Variants of a minibinder against DegU, and what each one teaches

The target is DegU, a transcriptional regulatory protein. Every structure and every effect on binding described here was computed by a structure prediction model scoring the interface; none was measured.

Target sequence (DegU): MKIKILIADDHHVVRKGLVFFLQTQPDLEVVGEASNGEEAIKLATSLEPHIVLMDLSMPVLDGIEATRELKKQAPHIQVMILTSFSDQDHVIPALEAGASGYQLKESDPDELVTAIRKLMNGENQLHPKVTTHLLTRLTKSSEKKVNFIDHLTKREKDVLKEIAKGKSNKEIGVALHITEKTVKTHVSNILSKLGVQDRTQAALYAVQHGIS

Starting minibinder, the first baseline: SALEELLRFGLREKERAMFAYRFVRAAMTDEEAKRFIDRLIRGEAEGYEALERELAAEIERQRRRRRQ

This is the structural model for those sequences.
């Protein structure tokens, strides 16, 4: 008897590579593909897979919200988050939404297959790097909640506001009457002070803390 | 080729192509995997339905090899 898998990811190259690999495994069957969270819920409820491999960053309805809704409608379907390294800071929200496992796309393909098989045996499977990330987040949660935006200079806050609006470094330079090189320096300092890895994380951080 | 195109779309696209390559490479040669991923990336321009048929055929070929 084969483990039935639904794949939800909005990028066709990722989906087809994954479909190809999983379908070569004798005990796995990909029963459907979804390109967004709403489609993932619809197909999961109609096809009744054992596991949904759920990407976090999808249009229409993202993977966290799709997981939450699917677990309300069909709690027997297991959800394994399979996402990129750049989205690791969503591990705790995804687990809180009801995900049964969390694996990185950067992991070895055999690790994913092992995790799928173990999850079907009632075990939660997390990639070791995700486990480390989870422990780091729990440690920060036990500390005093500090808004790192207060550590930014006035100019860095100005730059962060423009990042939150989706502007490029050139556009920020025009808006603030500074060079693109100066903007790049401010962005680098902002990333370091906020403890985030890229502009998207900085924008998310800004929005979450009320910078507009 | 495939990697060059993904650089035009930024680091996230490069990571996605590398993900797909690693998974496909587990079941075929390096040259086959590179060509297959390149075709998937170009699939919209080259008739996506034809690529879907080739994907299905390649999956079946790999299943036959595993049954031997």
């Amino acid at each position: 008897m084969k483990i039935k898998i639904l794949i939800a990811d909005d990028h066709h190259v990722v989906r087809k590579g994954l479909v190809f690999f999983l379908q070569t495994q004798p005990d796995l069957e990909v029963v459907g593909e979804a390109s967004n969270g709403e489609e993932a819920i619809k197909l999961a409820t109609s096809l009744e897979p054992h596991i949904v491999l759920m990407d976090l960053s999808m249009p229409v309805l993202d993977g966290i919200e799709a997981t939450r809704e699917l677990k309300k409608q069909a709690p027997h379907i297991q959800v394994m988050i399979l996402t990129s390294f750049s989205d690791q800071d969503h591990v705790i929200p995804a687990l809180e939404a009801g995900a049964s496992g969390y694996q990185l796309k950067e992991s070895d393909p055999d690790e994913l297959v092992t995790a799928i098989r173990k999850l079907m045996n009632g075990e939660n499977q997390l990639h070791p790097k995700v486990t480390t990330h989870l422990l780091t987040r729990l440690t920060k949660s036990s500390e005093k909640k500090v808004n790192f935006i207060d550590h930014l200079t006035k100019r860095e806050k100005d730059v962060l506001k423009e990042i939150a609006k989706g502007k490029s470094n050139k556009e920020i330079g025009v808006a603030l009457h500074i060079t693109e090189k100066t903007v790049k320096t401010h962005v680098s300092n902002i990333l370091s002070k906020l403890g985030v890895q890229d502009r998207t994380q900085a924008a998310l951080y800004a929005v979450q803390h009320g910078i507009s | 080729s495939a990697l060059e195109e993904l650089l035009r779309f930024g680091l996230r696209e490069k990571e996605r192509a590398m993900f797909a390559y690693r998974f496909v490479r587990a079941a075929m040669t390096d040259e086959e995997a590179k060509r297959f991923i390149d075709r998937l990336i170009r699939g919209e321009a080259e008739g996506y339905e034809a690529l879907e048929r080739e994907l299905a055929a390649e999956i079946e070929r790999q299943r036959r090899r595993r049954r031997q």

1. The first variant carried R22D, in the binder's helix 1, and L40E, in helix 2. It underperformed the baseline in silico, so the starting design stayed. In the baseline, Arg22 hydrogen-bonded to the backbone of the target's Lys105, Glu106 and Ser107 and lay against Glu106, while Leu40 packed on Val13 and Lys16. The model placed neither new side chain confidently. Probably the acid at 22 suited this spot poorly, since it gives up a positive charge beside Glu106, but the two edits were not separated.

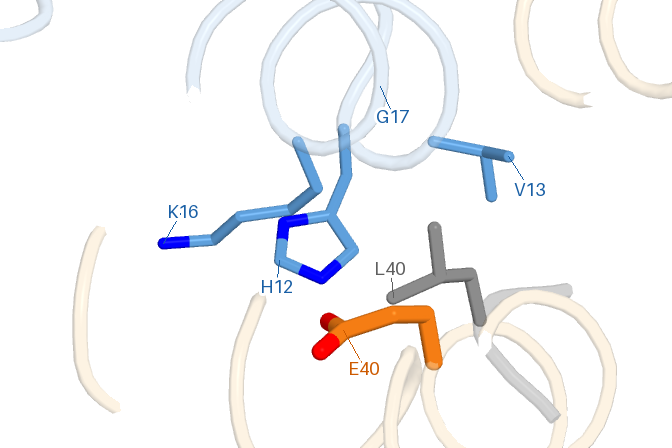
Close-up of L40E, with the old side chain in gray, the new one in orange and the target's His12, Val13, Lys16 and Gly17 in blue. Here and below, any dashes link polar atoms that lie close in one sampled model; the text goes by what most predictions agree on, which may be fewer bonds.

2. Next came a single edit, I59V, in helix 2. Its predicted effect was neutral, and the baseline was kept. Ile59 had rested on the target's Phe20 and Gln23; Val59 had no reliably modelled position. Valine is also a branched, greasy side chain, only slightly smaller, which may be why so little changed.

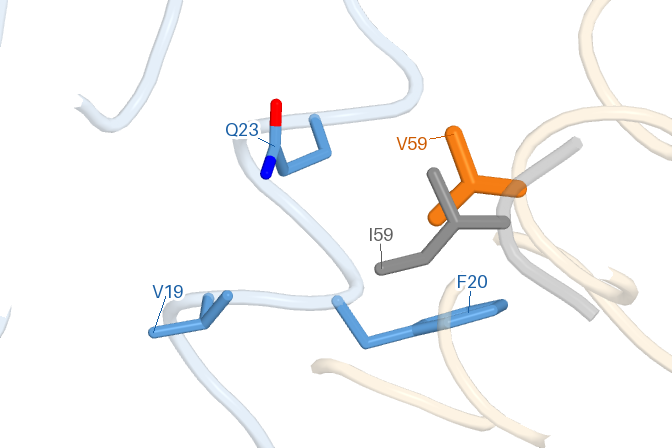
Close-up of I59V beside the target's Val19, Phe20 and Gln23.

3. This variant combined R12D and E15D in helix 1 with I59F in helix 2. The predicted effect was negative, and the baseline did not change. Arg12 had only grazed the target's Ser84, Glu15 had no lasting contact, and Ile59 sat on Phe20 and Gln23. None of the three replacements settled into a trustworthy position. The contacts therefore don't say which edit did the damage, or how.

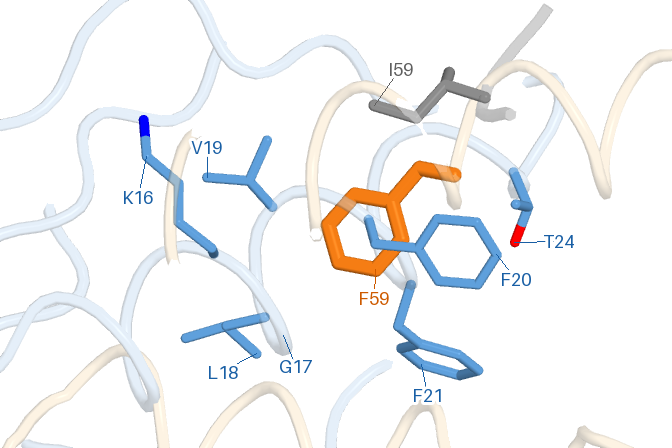
Close-up of I59F, laid onto the earlier design's pose, with the target's Lys16, Gly17, Leu18, Val19, Phe20, Phe21 and Thr24.

4. Three edits came together here: F19W and R22M in helix 1, and F36Y in helix 2. The variant underperformed in silico and was not carried forward. Phe19 had packed on the target's Val14, Leu18 and Lys105, Arg22 had held the backbone of Lys105, Glu106 and Ser107, and Phe36 had covered Phe20. The new side chains could not be placed with confidence. One likely contributor is Met22, which has no polar hydrogen to offer that backbone, though the other two edits may share the blame.

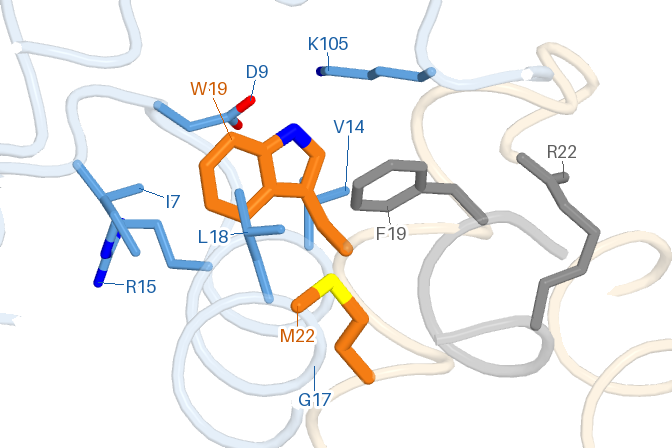
Close-up of F19W and R22M, laid onto the earlier design's pose, near the target's Val14, Leu18 and Lys105.

5. Here E15M, in helix 1, was joined by E52I and E58Q, both in helix 2. Again the predicted effect was negative, leaving the baseline in place. Glu15 had touched nothing steadily, Glu58 had lain against the target's Phe20, and Glu52 had both packed on Lys16 and formed a salt bridge with it. The replacements had no dependable pose. Isoleucine carries no charge to pair with Lys16, which may explain part of the loss.

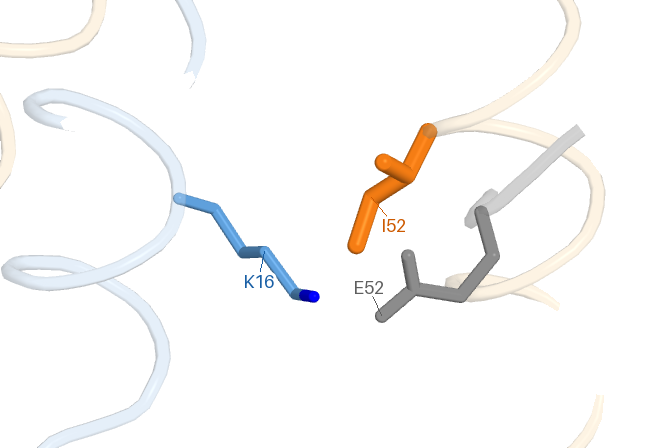
Close-up of E52I, laid onto the earlier design's pose, with the target's Lys16.

6. A20P and A26S in helix 1 were tried alongside I59V in helix 2. This variant underperformed the baseline, which was retained. Ala20 had packed on the target's Val13, Ala26 on Phe21, and Ile59 on Phe20 and Gln23; the model was unsure of all three substitutes. Since I59V alone had been neutral, suspicion falls on the helix 1 pair. Proline commonly disrupts the middle of a helix, so A20P is a plausible culprit, though not an isolated one.

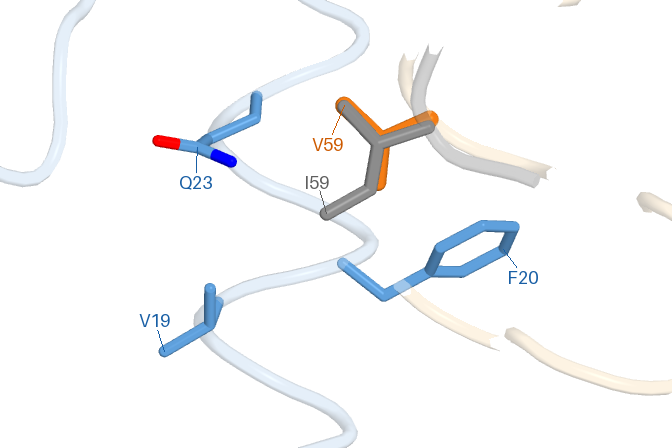
Close-up of I59V, one of this variant's three edits, beside the target's Val19, Phe20 and Gln23.

7. Two neighbors in helix 1 changed together: F23M and V24M. The variant outperformed the baseline in silico and replaced it. Phe23 had packed on the target's Leu18, Phe21, Pro109 and Leu112; Met23 kept Phe21 and Pro109, gained Gly17 and gave up the two leucines. Position 24 stayed on Phe20. Hydrogen bonds from Arg22 to the backbone of Ser107 and from Arg63 to Gln23 disappeared, so the gain did not come from a longer list of contacts. Methionine's flexibility may have helped it fit this greasy surface, but the two edits' shares are unknown.

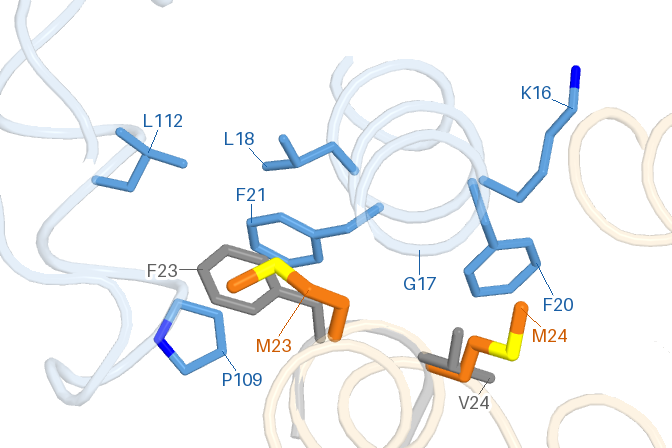
Close-up of F23M and V24M with the target's Lys16, Gly17, Leu18, Phe20, Phe21, Pro109 and Leu112.

8. Tryptophan was then placed at two positions, F19W in helix 1 and I59W in helix 2. The predicted effect was strongly negative, and the methionine-bearing baseline stood. Phe19 had contacted the target's Val14, Leu18 and Lys105, and Ile59 had contacted Phe20 and Gln23. Neither tryptophan had a pose worth trusting. Both are much bulkier than what they replaced, so poor fit is a reasonable guess for the pair.

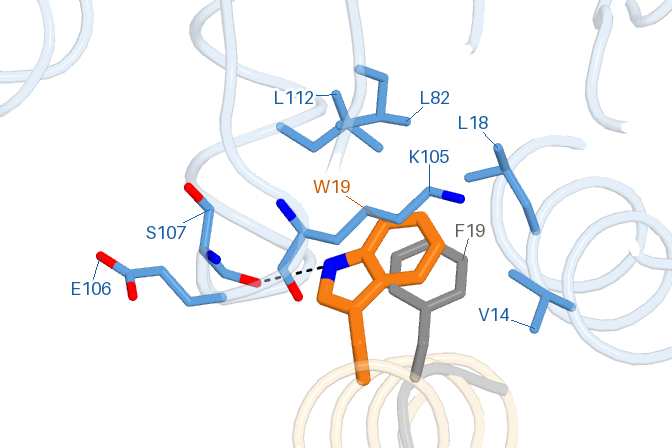
Close-up of F19W near the target's Val14, Leu18, Leu82, Lys105, Glu106, Ser107 and Leu112.

9. A lone edit followed, E15R in helix 1. It underperformed the baseline and was set aside. Glu15 had made only marginal contact with the target's Ser84, and Arg15 did no more than that. Elsewhere, the binder's Arg63 stopped packing on Gln23. Reversing the charge thus bought no new interaction here, and the modelled contacts account for the drop only weakly.

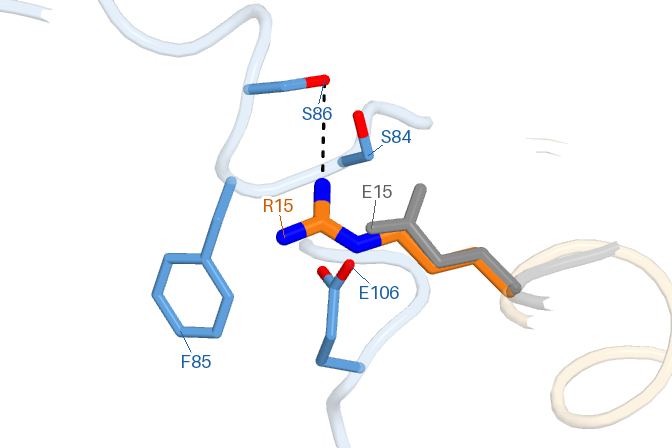
Close-up of E15R, with the old binder laid onto the new pose, near the target's Ser84, Phe85, Ser86 and Glu106.

10. This variant held E15T and F19M in helix 1 and I41W in helix 2. It fell far below the baseline in silico, and nothing was carried forward. Glu15 and Ile41 had been peripheral, brushing the target's Ser84 and Val13 respectively, whereas Phe19 had packed on Val14, Leu18 and Lys105. All three new side chains were poorly determined. Losing the aromatic ring at 19 may have mattered most, given how much more it touched, but the edits were not tested apart.

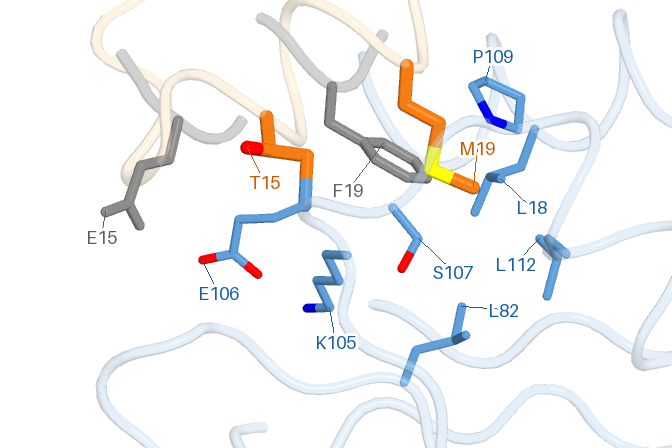
Close-up of F19M and E15T with the target's Leu18, Leu82, Lys105, Glu106, Ser107, Pro109 and Leu112.

11. Three helix 1 edits were combined: E15R, R16S and A20G. The variant outperformed the baseline by a wide margin in silico and took its place. Arg15 now packed on the target's Ser84 and formed a salt bridge with Glu106. Ser16 kept its packing on His11 but exchanged a hydrogen bond there for one to Lys105. Gly20 only skimmed Val13, Val14 and Gly17. The whole pose shifted: Phe19 reached Leu82, Tyr21 reached Val13 and Met23 regained Leu18, while Met28, Leu40 and Tyr48 lost contacts. Because E15R alone had done worse, its benefit seems to depend on its companions; perhaps the smaller residues at 16 and 20 let helix 1 sit differently.

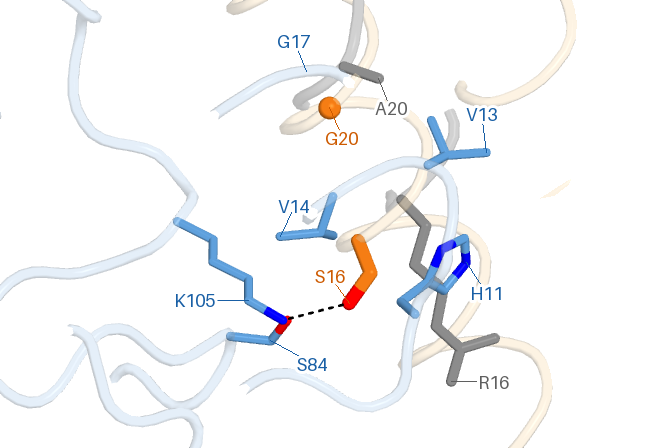
Close-up of R16S and A20G with the target's His11, Val13, Val14, Gly17, Ser84 and Lys105.

12. F9E, near the start of helix 1, was tested by itself. The predicted effect was positive, and the variant became the baseline. Neither Phe9 nor Glu9 had any steady contact with the target, so the interface does not explain the improvement.

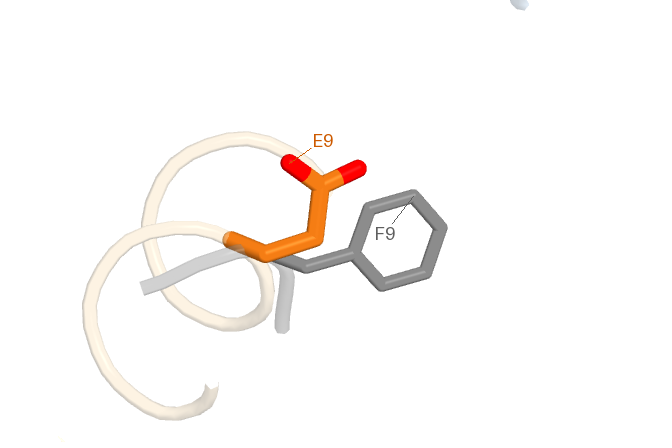
Close-up of F9E, where no target residue is near enough to be drawn.

13. E13K and F19M, both in helix 1, came next. This variant underperformed heavily, and the baseline carrying Glu9 was kept. Glu13 had packed on and hydrogen-bonded to the target's His11; Phe19 had packed on Val14, Leu18, Leu82 and Lys105. The model could not fix either replacement in place. Methionine lacks the flat ring that had sat among those four residues, a likely but unproven part of the loss.

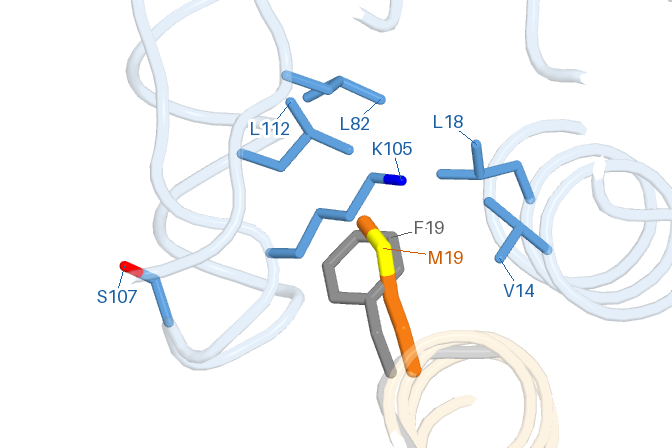
Close-up of F19M near the target's Val14, Leu18, Leu82, Lys105, Ser107 and Leu112.

14. R12S and A26G, again in helix 1, were paired. The predicted effect was strongly negative, so the baseline held. Arg12 had packed on the target's Phe85; Ser12 instead hydrogen-bonded to His11. Ala26 had packed on Phe21 and Pro109, whereas Gly26 merely grazed Phe21. The pose moved, too: Leu40, Tyr48 and Glu52 in helix 2 gained contacts with His12 and Lys16, while Glu13, Ser16 and Tyr21 lost theirs with His11, Lys105 and Val13. Glycine has no side chain to cover a greasy surface, which may have contributed.

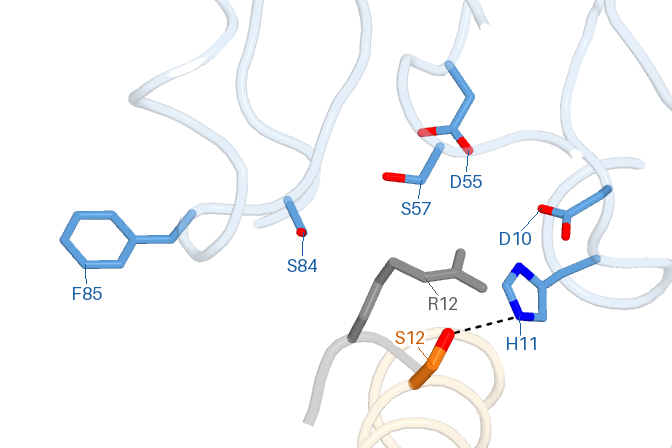
Close-up of R12S with the target's Asp10, His11, Asp55, Ser57, Ser84 and Phe85.

15. The last variant made one edit, G20Y, in helix 1. It underperformed the baseline, which was not replaced. Tyr20 packed on the target's Val13, Lys16 and Gly17, where Gly20 had scarcely met the surface. Yet Arg12 traded its packing on Phe85 for a hydrogen bond to His11, and the hydrogen bonds from Glu13 to His11 and from Ser16 to Lys105 were lost. The bulky side chain probably gained its own contacts at its neighbors' expense.

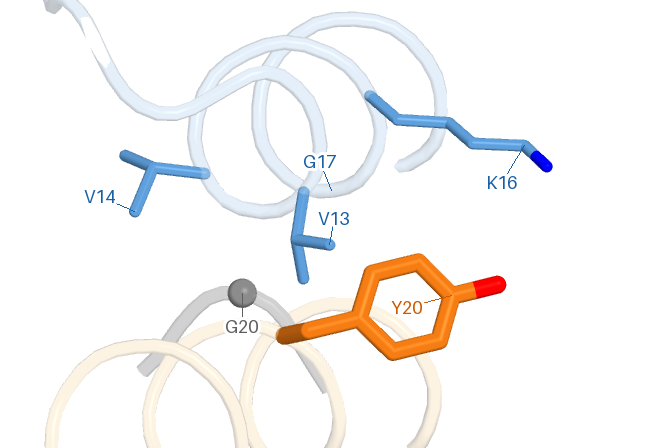
Close-up of G20Y with the target's Val13, Val14, Lys16 and Gly17.

The overall best was the variant from paragraph 12, which carries F9E, E15R, R16S, A20G, F23M and V24M and is predicted to outperform the starting design by a wide margin.

Final minibinder: SALEELLREGLREKRSAMFGYRMMRAAMTDEEAKRFIDRLIRGEAEGYEALERELAAEIERQRRRRRQ

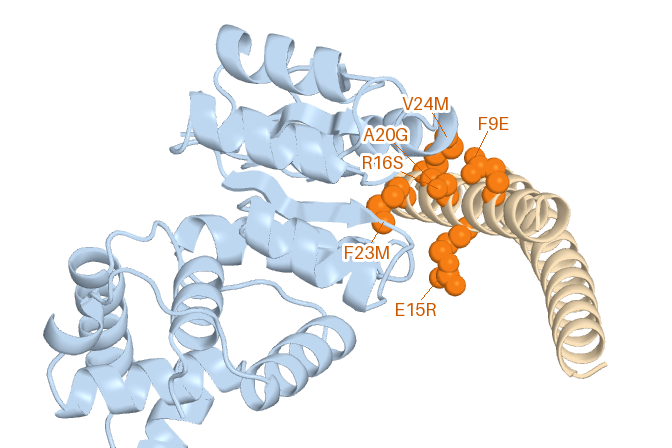
The whole final complex, with the target in pale blue, the binder in pale orange and the side chains that differ from the start as orange spheres.

What the predictions favor is a binder that meets DegU mainly through helix 1. At its center, position 19 wants phenylalanine, set among the target's Val14, Leu18, Leu82 and Lys105; every variant with tryptophan or methionine there did worse, though always alongside other edits. Position 23 should be greasy, facing Phe21 and Pro109, and methionine at 23 and 24 together was preferred to the original pair. Position 20 favors something small: glycine belonged to the most successful combination, and tyrosine in its place did worse on its own. Position 26 probably needs alanine, since serine and glycine both appeared in losing combinations.

Around that core, polar partners matter. Arginine at 22 can reach the backbone of the target's Lys105, and neither aspartate nor methionine did well there, again in company. Glutamate at 13 and serine at 16 both engage His11, and serine adds a hydrogen bond to Lys105. Arginine at 15 is favored only alongside Ser16 and Gly20. In helix 2, position 59 tolerates valine, while the larger aromatics there appeared only in losing variants. The things to avoid are bulk at position 20, loss of the ring at 19 and, more tentatively, loss of the positive charge at 22.